# Mutations in a nanobody against osmotically inducible protein C

The target was osmotically inducible protein C from Mycobacteriaceae.

Target sequence: MTELWVERTGVRRYTGRSTRGAEVLIGSEDVEGVFTPGELMKIALAACSGMSSDQPLRRRLGDDYAATIRVSGAADREQERYPLLEEKLEVDLSGLSEQDRERLLIVVERATDQVCTVGRTLKSGTDVRFGVDERS

Starting nanobody, numbered sequentially along the chain: EVQLVESGGGLVQPGGSLRLSCAASGFSISIYWMAWFRQAPGKEREFVAESLLGGFVDYGASVVGRFTMSRDDSKNTVYLQMNSLRAEDTAVYYCAAVHPDLDGPYEEYWGQGTLVTVSS

The predicted pose of the binder on its target:
């Protein structure tokens, strides 16, 4: 089972880690080369959507298709949350007939809704519990 | 042991119908995307149909309107009803299964195929 944690590495600086050896640098938006926590949430959503739609896209476009998912959403500073996140899949569908394009868009939406746990979690909300373990 | 076994292939005249079956063992299809592919002699493998969970089926452009894929999770089996068959439908038909969950290892299984020949 993969374990996840973040280690404090400086003032408002953390490194995320996993037991599979993955790392991510986290910090304030003025620091080059790191993601803020909010940016990581958006990146996770975009990547989840891309991975969830990958199979339908490969079926039509082949294994070598190119795609970019843009993700955005401004914080509501009074509520300290992101009330709206928007994603846009950029992919070249010009080689498909109109009917194939329309069908592909439907299956991409269905696959993403069915598979993307990050998106489903954000749409429904989830319980979050925070505890302090005071180690000596 | 994971296995997918296709059956129901054979010789059929143009305009005819055939129904293919794919019986799965070693896993439950209820949590897998199930698919049909085909490969004609000298050609690359072609996507035919894919059943997502919950009954939605995506079809390849060359078969939409003529082929119908269905699944029976209680029998651990998927089907491909092929109507209005044409000579270009002649191919070995393969069943495949993909676990769609992104939080685990990628799992993809293939059957050995069943031959469909459409000839007058």
């Amino acid at each position: 089972m993969t374990e996840l944690w973040v280690e404090r590495t400086g003032v408002r600086r953390y490194t995320g880690r996993s037991t599979r050896g993955a790392e991510v640098l986290i910090g304030s938006e003025d620091v080059e080369g790191v993601f803020t926590p909010g940016e990581l949430m958006k990146i996770a959503l975009a990547a989840c959507s891309g991975m969830s739609s990958d199979q339908p896209l490969r079926r039509r476009l082949g294994d070598d298709y190119a795609a970019t998912i843009r993700v955005s959403g401004a914080a509501d500073r009074e509520q300290e949350r992101y009330p709206l996140l928007e994603e846009k899949l950029e992919v070249d569908l010009s080689g498909l007939s109109e009917q194939d394009r329309e069908r592909l868009l439907i299956v991409v939406e269905r696959a993403t809704d069915q598979v993307c746990t990050v998106g489903r979690t954000l749409k429904s909300g989830t319980d979050v519990r925070f505890g302090v373990d005071e180690r000596s | 042991e994971v296995q997918l076994v296709e059956s129901g292939g054979g010789l059929v005249q143009p305009g005819g119908s055939l129904r293919l079956s794919c019986a799965a063992s070693g896993f439950s299809i209820s949590i897998y995307w199930m698919a049909w592919f085909r490969q004609a002699p000298g050609k690359e493998r072609e996507f035919v149909a894919e059943s997502l969970l919950g009954g939605f089926v995506d079809y390849g452009a060359s078969v939409v309107g003529r082929f119908t894929m269905s699944r029976d999770d209680s029998k651990n089996t998927v089907y491909l009803q092929m109507n209005s068959l044409r000579a270009e439908d002649t191919a070995v038909y393969y069943c495949a299964a993909v676990h769609p969950d992104l939080d685990g290892p990628y799992e993809e299984y293939w059957g050995q195929g069943t031959l469909v020949t459409v000839s007058s």

All structures and binding outcomes described here were computed rather than measured.

## E50N/D58A/P100L

In the starting binder, the first baseline, E50 hydrogen-bonded to target Q55 and formed a salt bridge with R59, D58 paired with target R60, and P100 grazed target V115. Carrying E50N/D58A/P100L, the binder was predicted to bind far worse. No reliable complex emerged, possibly because both acidic partners of the target arginines were gone.

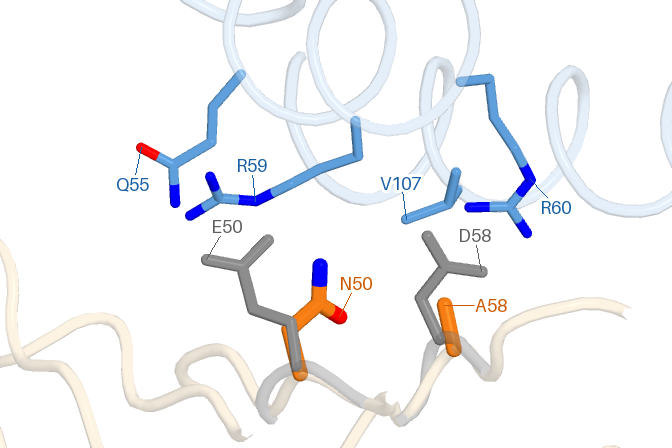
E50N/D58A laid onto the baseline pose near target Q55, R59, R60 and V107, with old side chains gray, new ones orange and target residues blue. Throughout, dashed lines are the polar contacts of just the one model drawn; the discussion ignores those that don't recur across predictions.

## F56G/L102G/Y106I

Binder F56 lay against target I106, V107 and R110, L102 covered target M51, S52 and V115, and Y106 skimmed target Q55 and R58. Relative to the baseline, F56G/L102G/Y106I gave a much poorer predicted binder. It could not be placed reliably, plausibly because the glycines removed two hydrophobic contacts and loosened the loops.

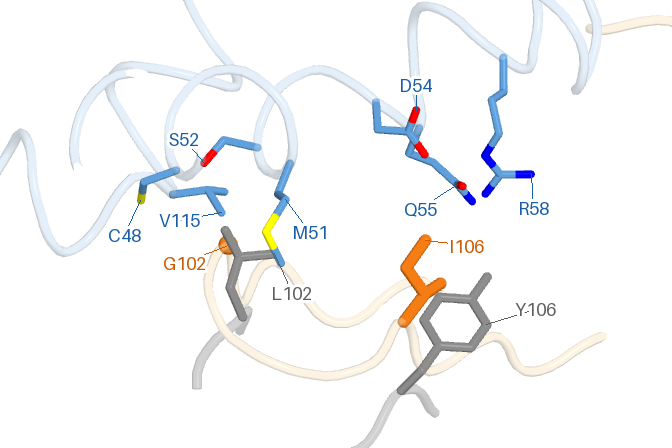
L102G/Y106I near target M51, S52, Q55, R58 and V115.

## L52F/F56S/Y59P

Binder L52 contacted target V107, R110 and A111, F56 covered the same helix, and the Y59 backbone hydrogen-bonded to target R60. The L52F/F56S/Y59P mutant showed poorer predicted binding. S56 gained a hydrogen bond to target R110, which apparently did not offset the lost backbone bond and lost contacts with target I106 and A111.

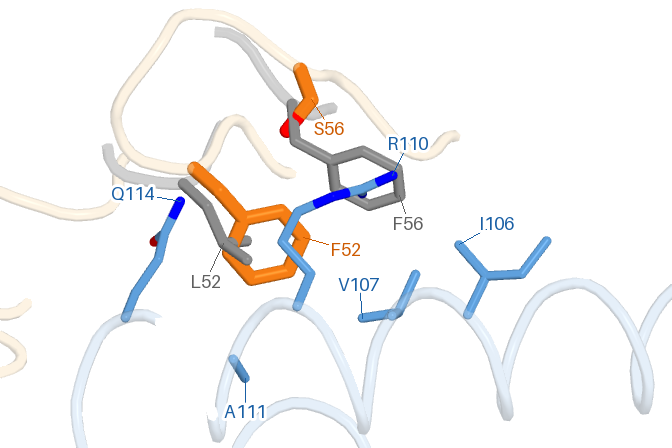
L52F/F56S beside target I106, V107, R110 and A111.

## W33S/L53G/F56L

Binder W33 rested on target Q55, A111 and V115 and, like the L53 backbone, hydrogen-bonded to target Q114; F56 met target I106, V107 and R110. With W33S/L53G/F56L, the modelled association deteriorated sharply. No dependable pose remained. Losing the broad indole was a plausible cause, although it was not isolated.

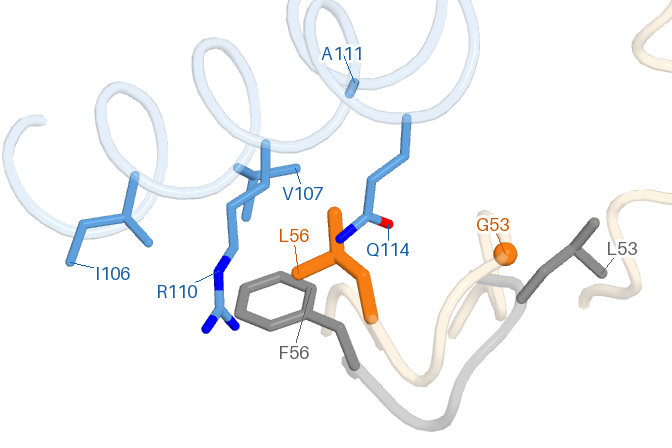
L53G/F56L beside target I106, V107, R110 and Q114.

## D58N

Binder D58 formed a salt bridge with target R60 and touched V107. D58N was predicted to make binding neither tighter nor looser, and the starting design remained the baseline. N58 still touched target V107 and hydrogen-bonded to the backbone of target P56, suggesting that a neutral polar contact could replace the salt bridge.

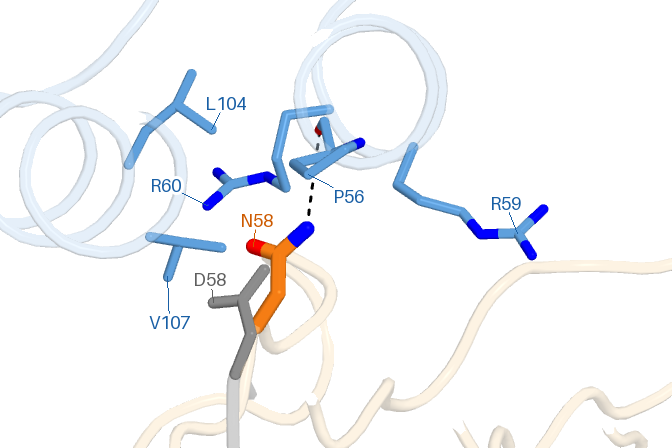
D58N among target P56, R59, R60 and V107.

## E50I/F56W

Binder E50 bonded to target Q55 and R59, while F56 leaned on target I106, V107 and R110. Carrying E50I/F56W, the binder was computed to bind worse than the baseline. W56 kept the same partners, but I50 only brushed target R59. The lost hydrogen bond and salt bridge probably outweighed contacts gained elsewhere.

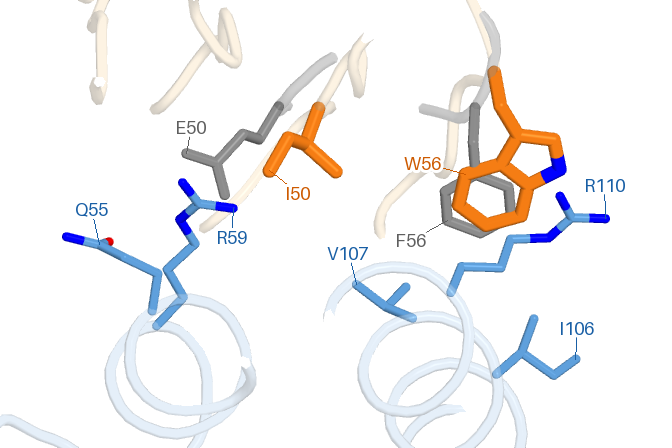
E50I/F56W with target Q55, R59, I106, V107 and R110.

## D58E/V98L

Binder D58 engaged target R60 and V107, and V98 touched target Q55. Relative to the baseline, D58E/V98L made the nanobody a poorer predicted binder. Both longer side chains kept their partners, so the contacts did not explain the decline.

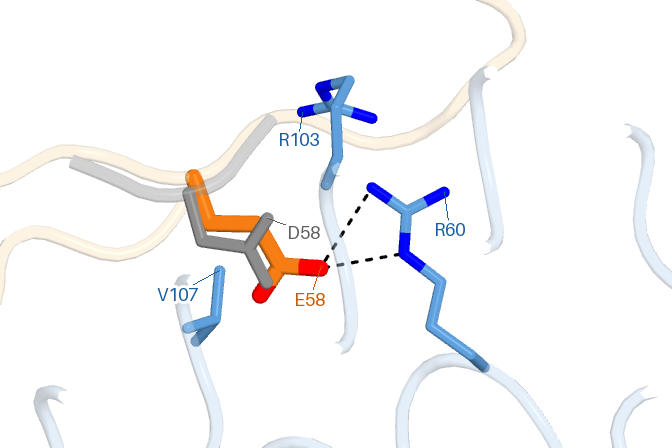
D58E near target R60, R103 and V107.

## F56L/V57A

Binder F56 covered target I106, V107 and R110, whereas V57 had no persistent partner. The F56L/V57A mutant showed better predicted binding and became the baseline. L56 retained the ring's contacts, the A57 backbone hydrogen-bonded to target R103, and binder E50, D58 and P100 gained packing. Smaller side chains may have let CDR2 settle closer, though neither mutation was tested alone.

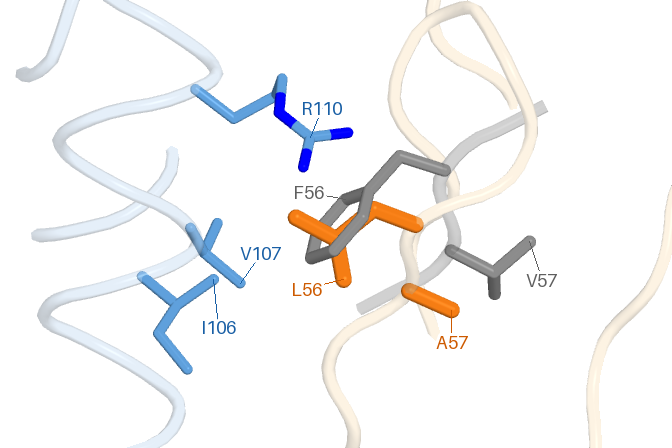
F56L/V57A beside target I106, V107 and R110.

## L53I/H99N/D103E

Binder L53 met target Q114 through packing and a backbone hydrogen bond, H99 made no lasting contact, and D103 hydrogen-bonded to target T117. With L53I/H99N/D103E, the modelled association improved, and all three mutations entered the baseline. I53 kept only the backbone bond, N99 remained unengaged and E103 scarcely reached target T117, leaving the gain unexplained.

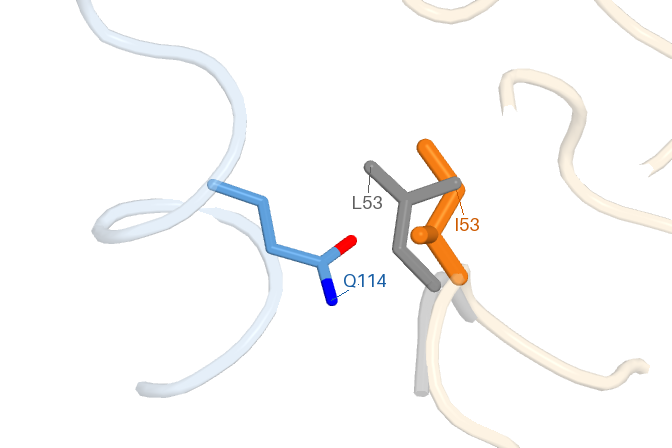
L53I next to target Q114.

## L52E

Binder L52 sat against target V107, R110 and A111. L52E was predicted to make the nanobody a far looser binder. No reliable complex was obtained. Despite the nearby arginine, placing a carboxylate against this largely nonpolar patch probably carried a heavy desolvation cost.

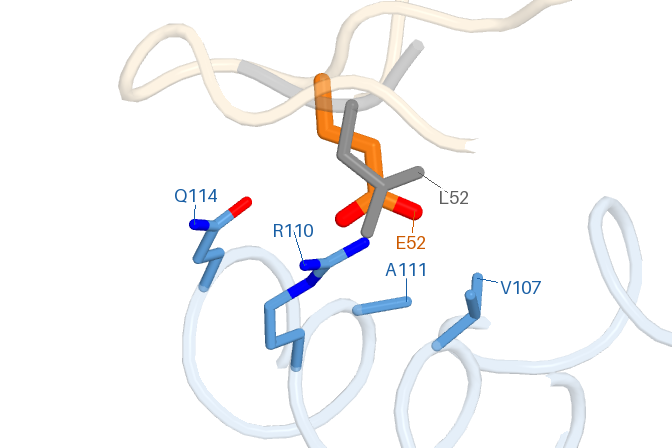
L52E with target V107, R110, A111 and Q114.

## I53T/L56P

The backbone of binder I53 bonded to target Q114, and L56 contacted target I106, V107 and R110. Carrying I53T/L56P, the binder was expected to bind far worse. T53 still hydrogen-bonded to target Q114, but P56 merely grazed target R110, and binder L52 lost target V107. Proline may have distorted CDR2.

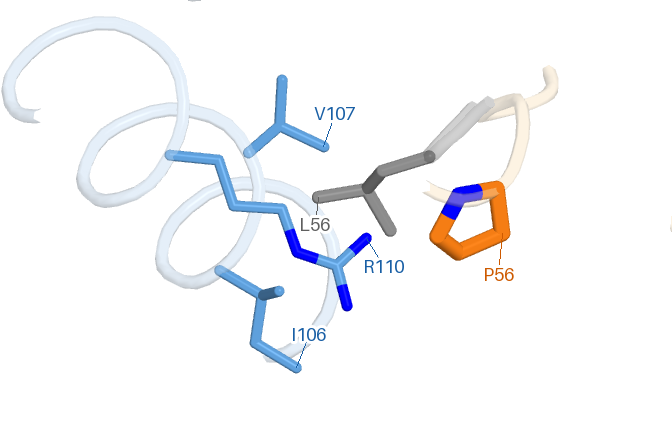
L56P beside target I106, V107 and R110.

## L56F/E103D

Binder L56 lay on target I106, V107 and R110, and E103 brushed target T117. Relative to the baseline, the double reversion L56F/E103D gave a poorer predicted binder. Both positions kept their partners, but binder E50 lost its packing against target R59. This mirrored F56L/V57A and suggested that leucine fitted better than phenylalanine.

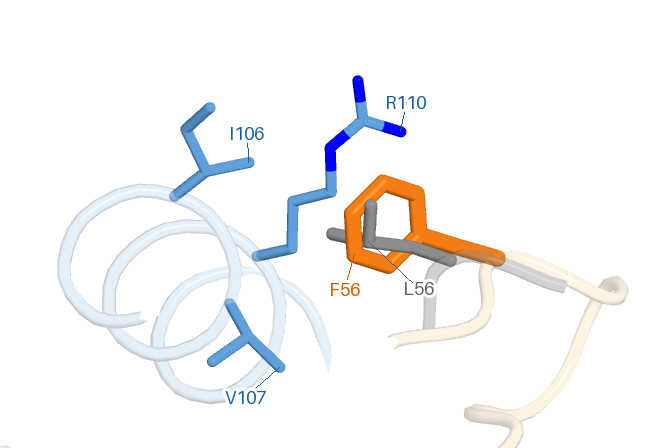
L56F beside target I106, V107 and R110.

## W33Q/Y106N

Binder W33 spanned target Q55, P56, A111 and V115 and hydrogen-bonded to Q114, while binder Y106 skimmed target Q55 and R58. The W33Q/Y106N mutant showed much poorer predicted binding. Its placement was uncertain. Because the tyrosine had made so little contact, loss of the tryptophan was the likelier cause.

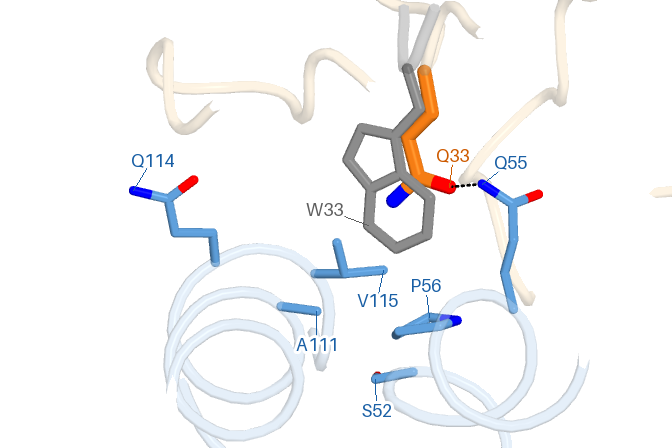
W33Q among target Q55, P56, A111, Q114 and V115.

## L56W/D58Y/Y59R

Binder L56 covered target I106, V107 and R110, while D58 and Y59 both bonded to target R60 and touched R103. With L56W/D58Y/Y59R, the computed association deteriorated greatly. W56 retained only target R110, Y58 only target V107, and the new arginine hardly reached target R103. Binder E50 also lost target Q55. Added bulk and positive charge probably suited this arginine-rich surface poorly.

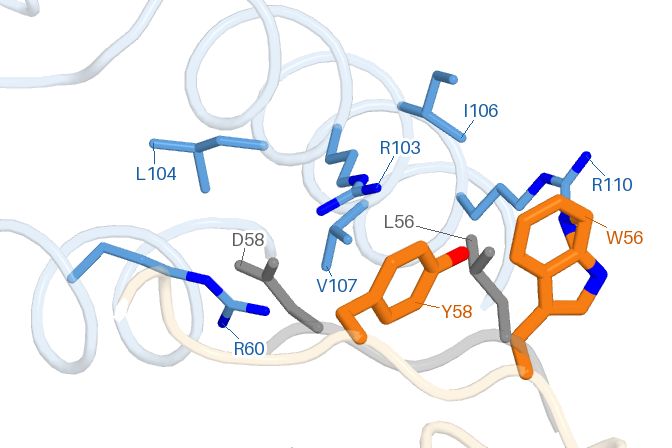
L56W/D58Y near target R60, R103, I106, V107 and R110.

## E50N/L52R/L56I

Binder E50 held target Q55 and R59, and L52 and L56 shared the patch around target V107 and R110. E50N/L52R/L56I was predicted to make binding far looser. No trustworthy pose resulted, plausibly because a salt bridge was removed while a positive charge was introduced near target R110.

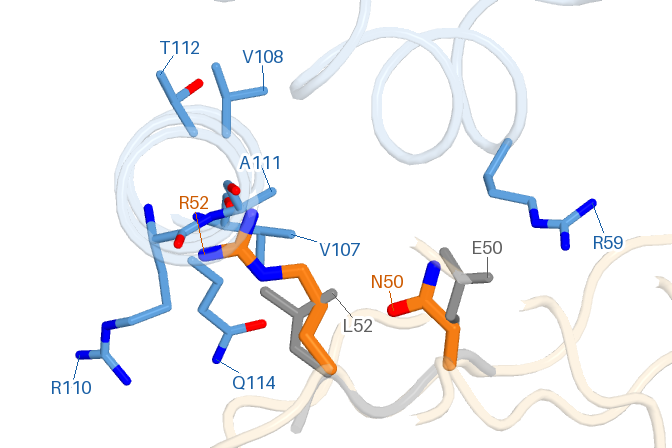
E50N/L52R laid onto the baseline pose near target R59, V107, R110 and A111.

## L52F/L56F

Binder L52 and L56 together covered target I106, V107, R110 and A111. Carrying L52F/L56F, the binder was modelled as binding far worse. F52 kept only target V107, and F56 lost target I106. Hydrophobicity alone seemed insufficient, with rigid rings fitting this helix less well than leucines.

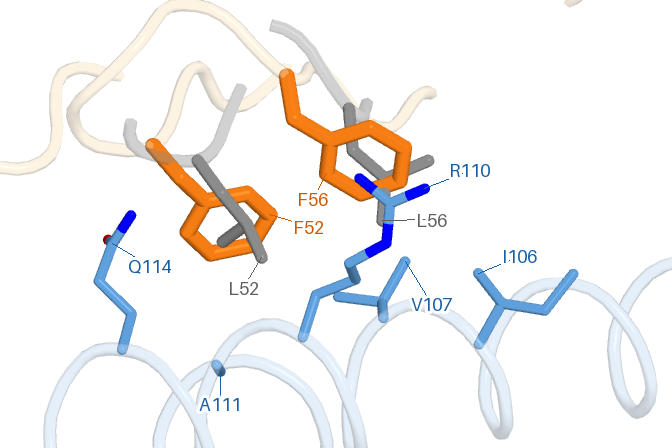
L52F/L56F beside target I106, V107, R110 and A111.

## V98T

Binder V98 rested against target Q55. Relative to the baseline, V98T made the nanobody a better predicted binder, and it was retained. T98 preserved the packing and added a hydrogen bond to target Q55. The gain probably came from offering the glutamine a hydroxyl on a side chain of nearly the same shape.

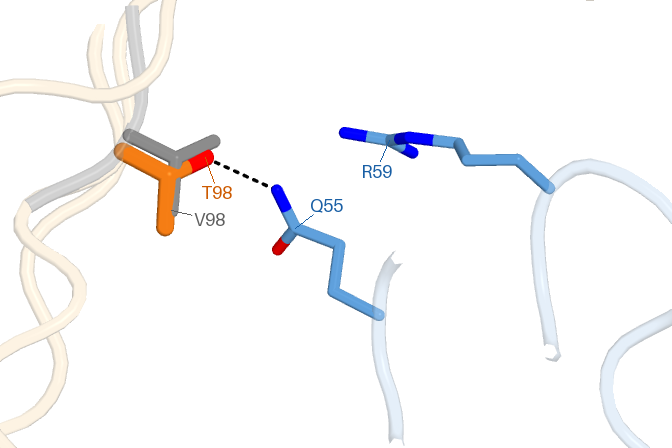
V98T near target Q55 and R59.

## L52P/L102R

Binder L52 contacted target V107, R110 and A111, and L102 contacted target M51, S52 and V115. The L52P/L102R mutant showed far poorer predicted binding. It had no reliable pose; proline may have strained CDR2, while arginine brought charge to a mostly nonpolar site.

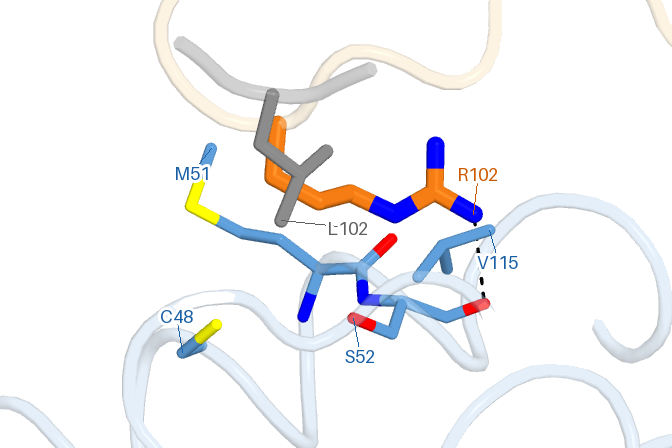
L102R with target C48, M51, S52 and V115.

## Retained mutations: L53I/F56L/V57A/V98T/H99N/D103E

The best design gave a confidently modelled interface and was predicted to bind far better than the starting nanobody.

Final sequence: EVQLVESGGGLVQPGGSLRLSCAASGFSISIYWMAWFRQAPGKEREFVAESLIGGLADYGASVVGRFTMSRDDSKNTVYLQMNSLRAEDTAVYYCAATNPDLEGPYEEYWGQGTLVTVSS

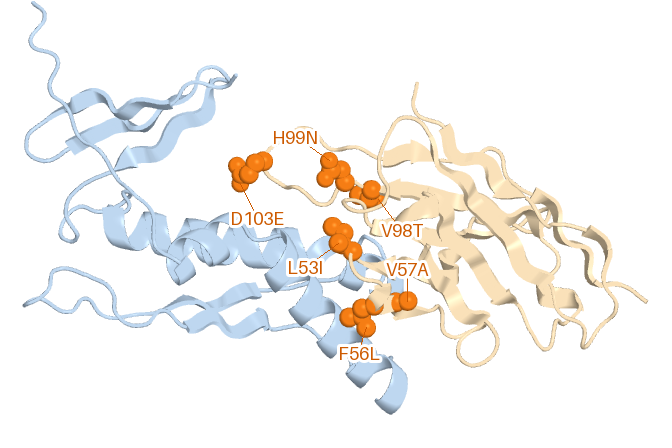
The final complex, with the target pale blue, the binder pale orange and side chains differing from the start as orange spheres.

The predictions favored a hydrophobic core on the binder: W33 across target Q55, P56, A111 and V115, leucines at 52 and 56 against the helix bearing target V107, and L102 beside target M51. Around it, they favored acidic E50 facing target Q55 and R59, a small hydroxyl-bearing T98 facing target Q55, and aspartate or asparagine at 58. The backbones of binder residues 53, 57 and 59 hydrogen-bonded to target Q114, R103 and R60, respectively, while framework F37 and F47 lay against target R59.

The predictions disfavored charged or aromatic side chains at binder position 52, large rings at 56, proline in CDR2, and replacement of W33, E50 or L102. Only D58N, L52E and V98T were tested singly, so the other preferences were inferred from combined mutations.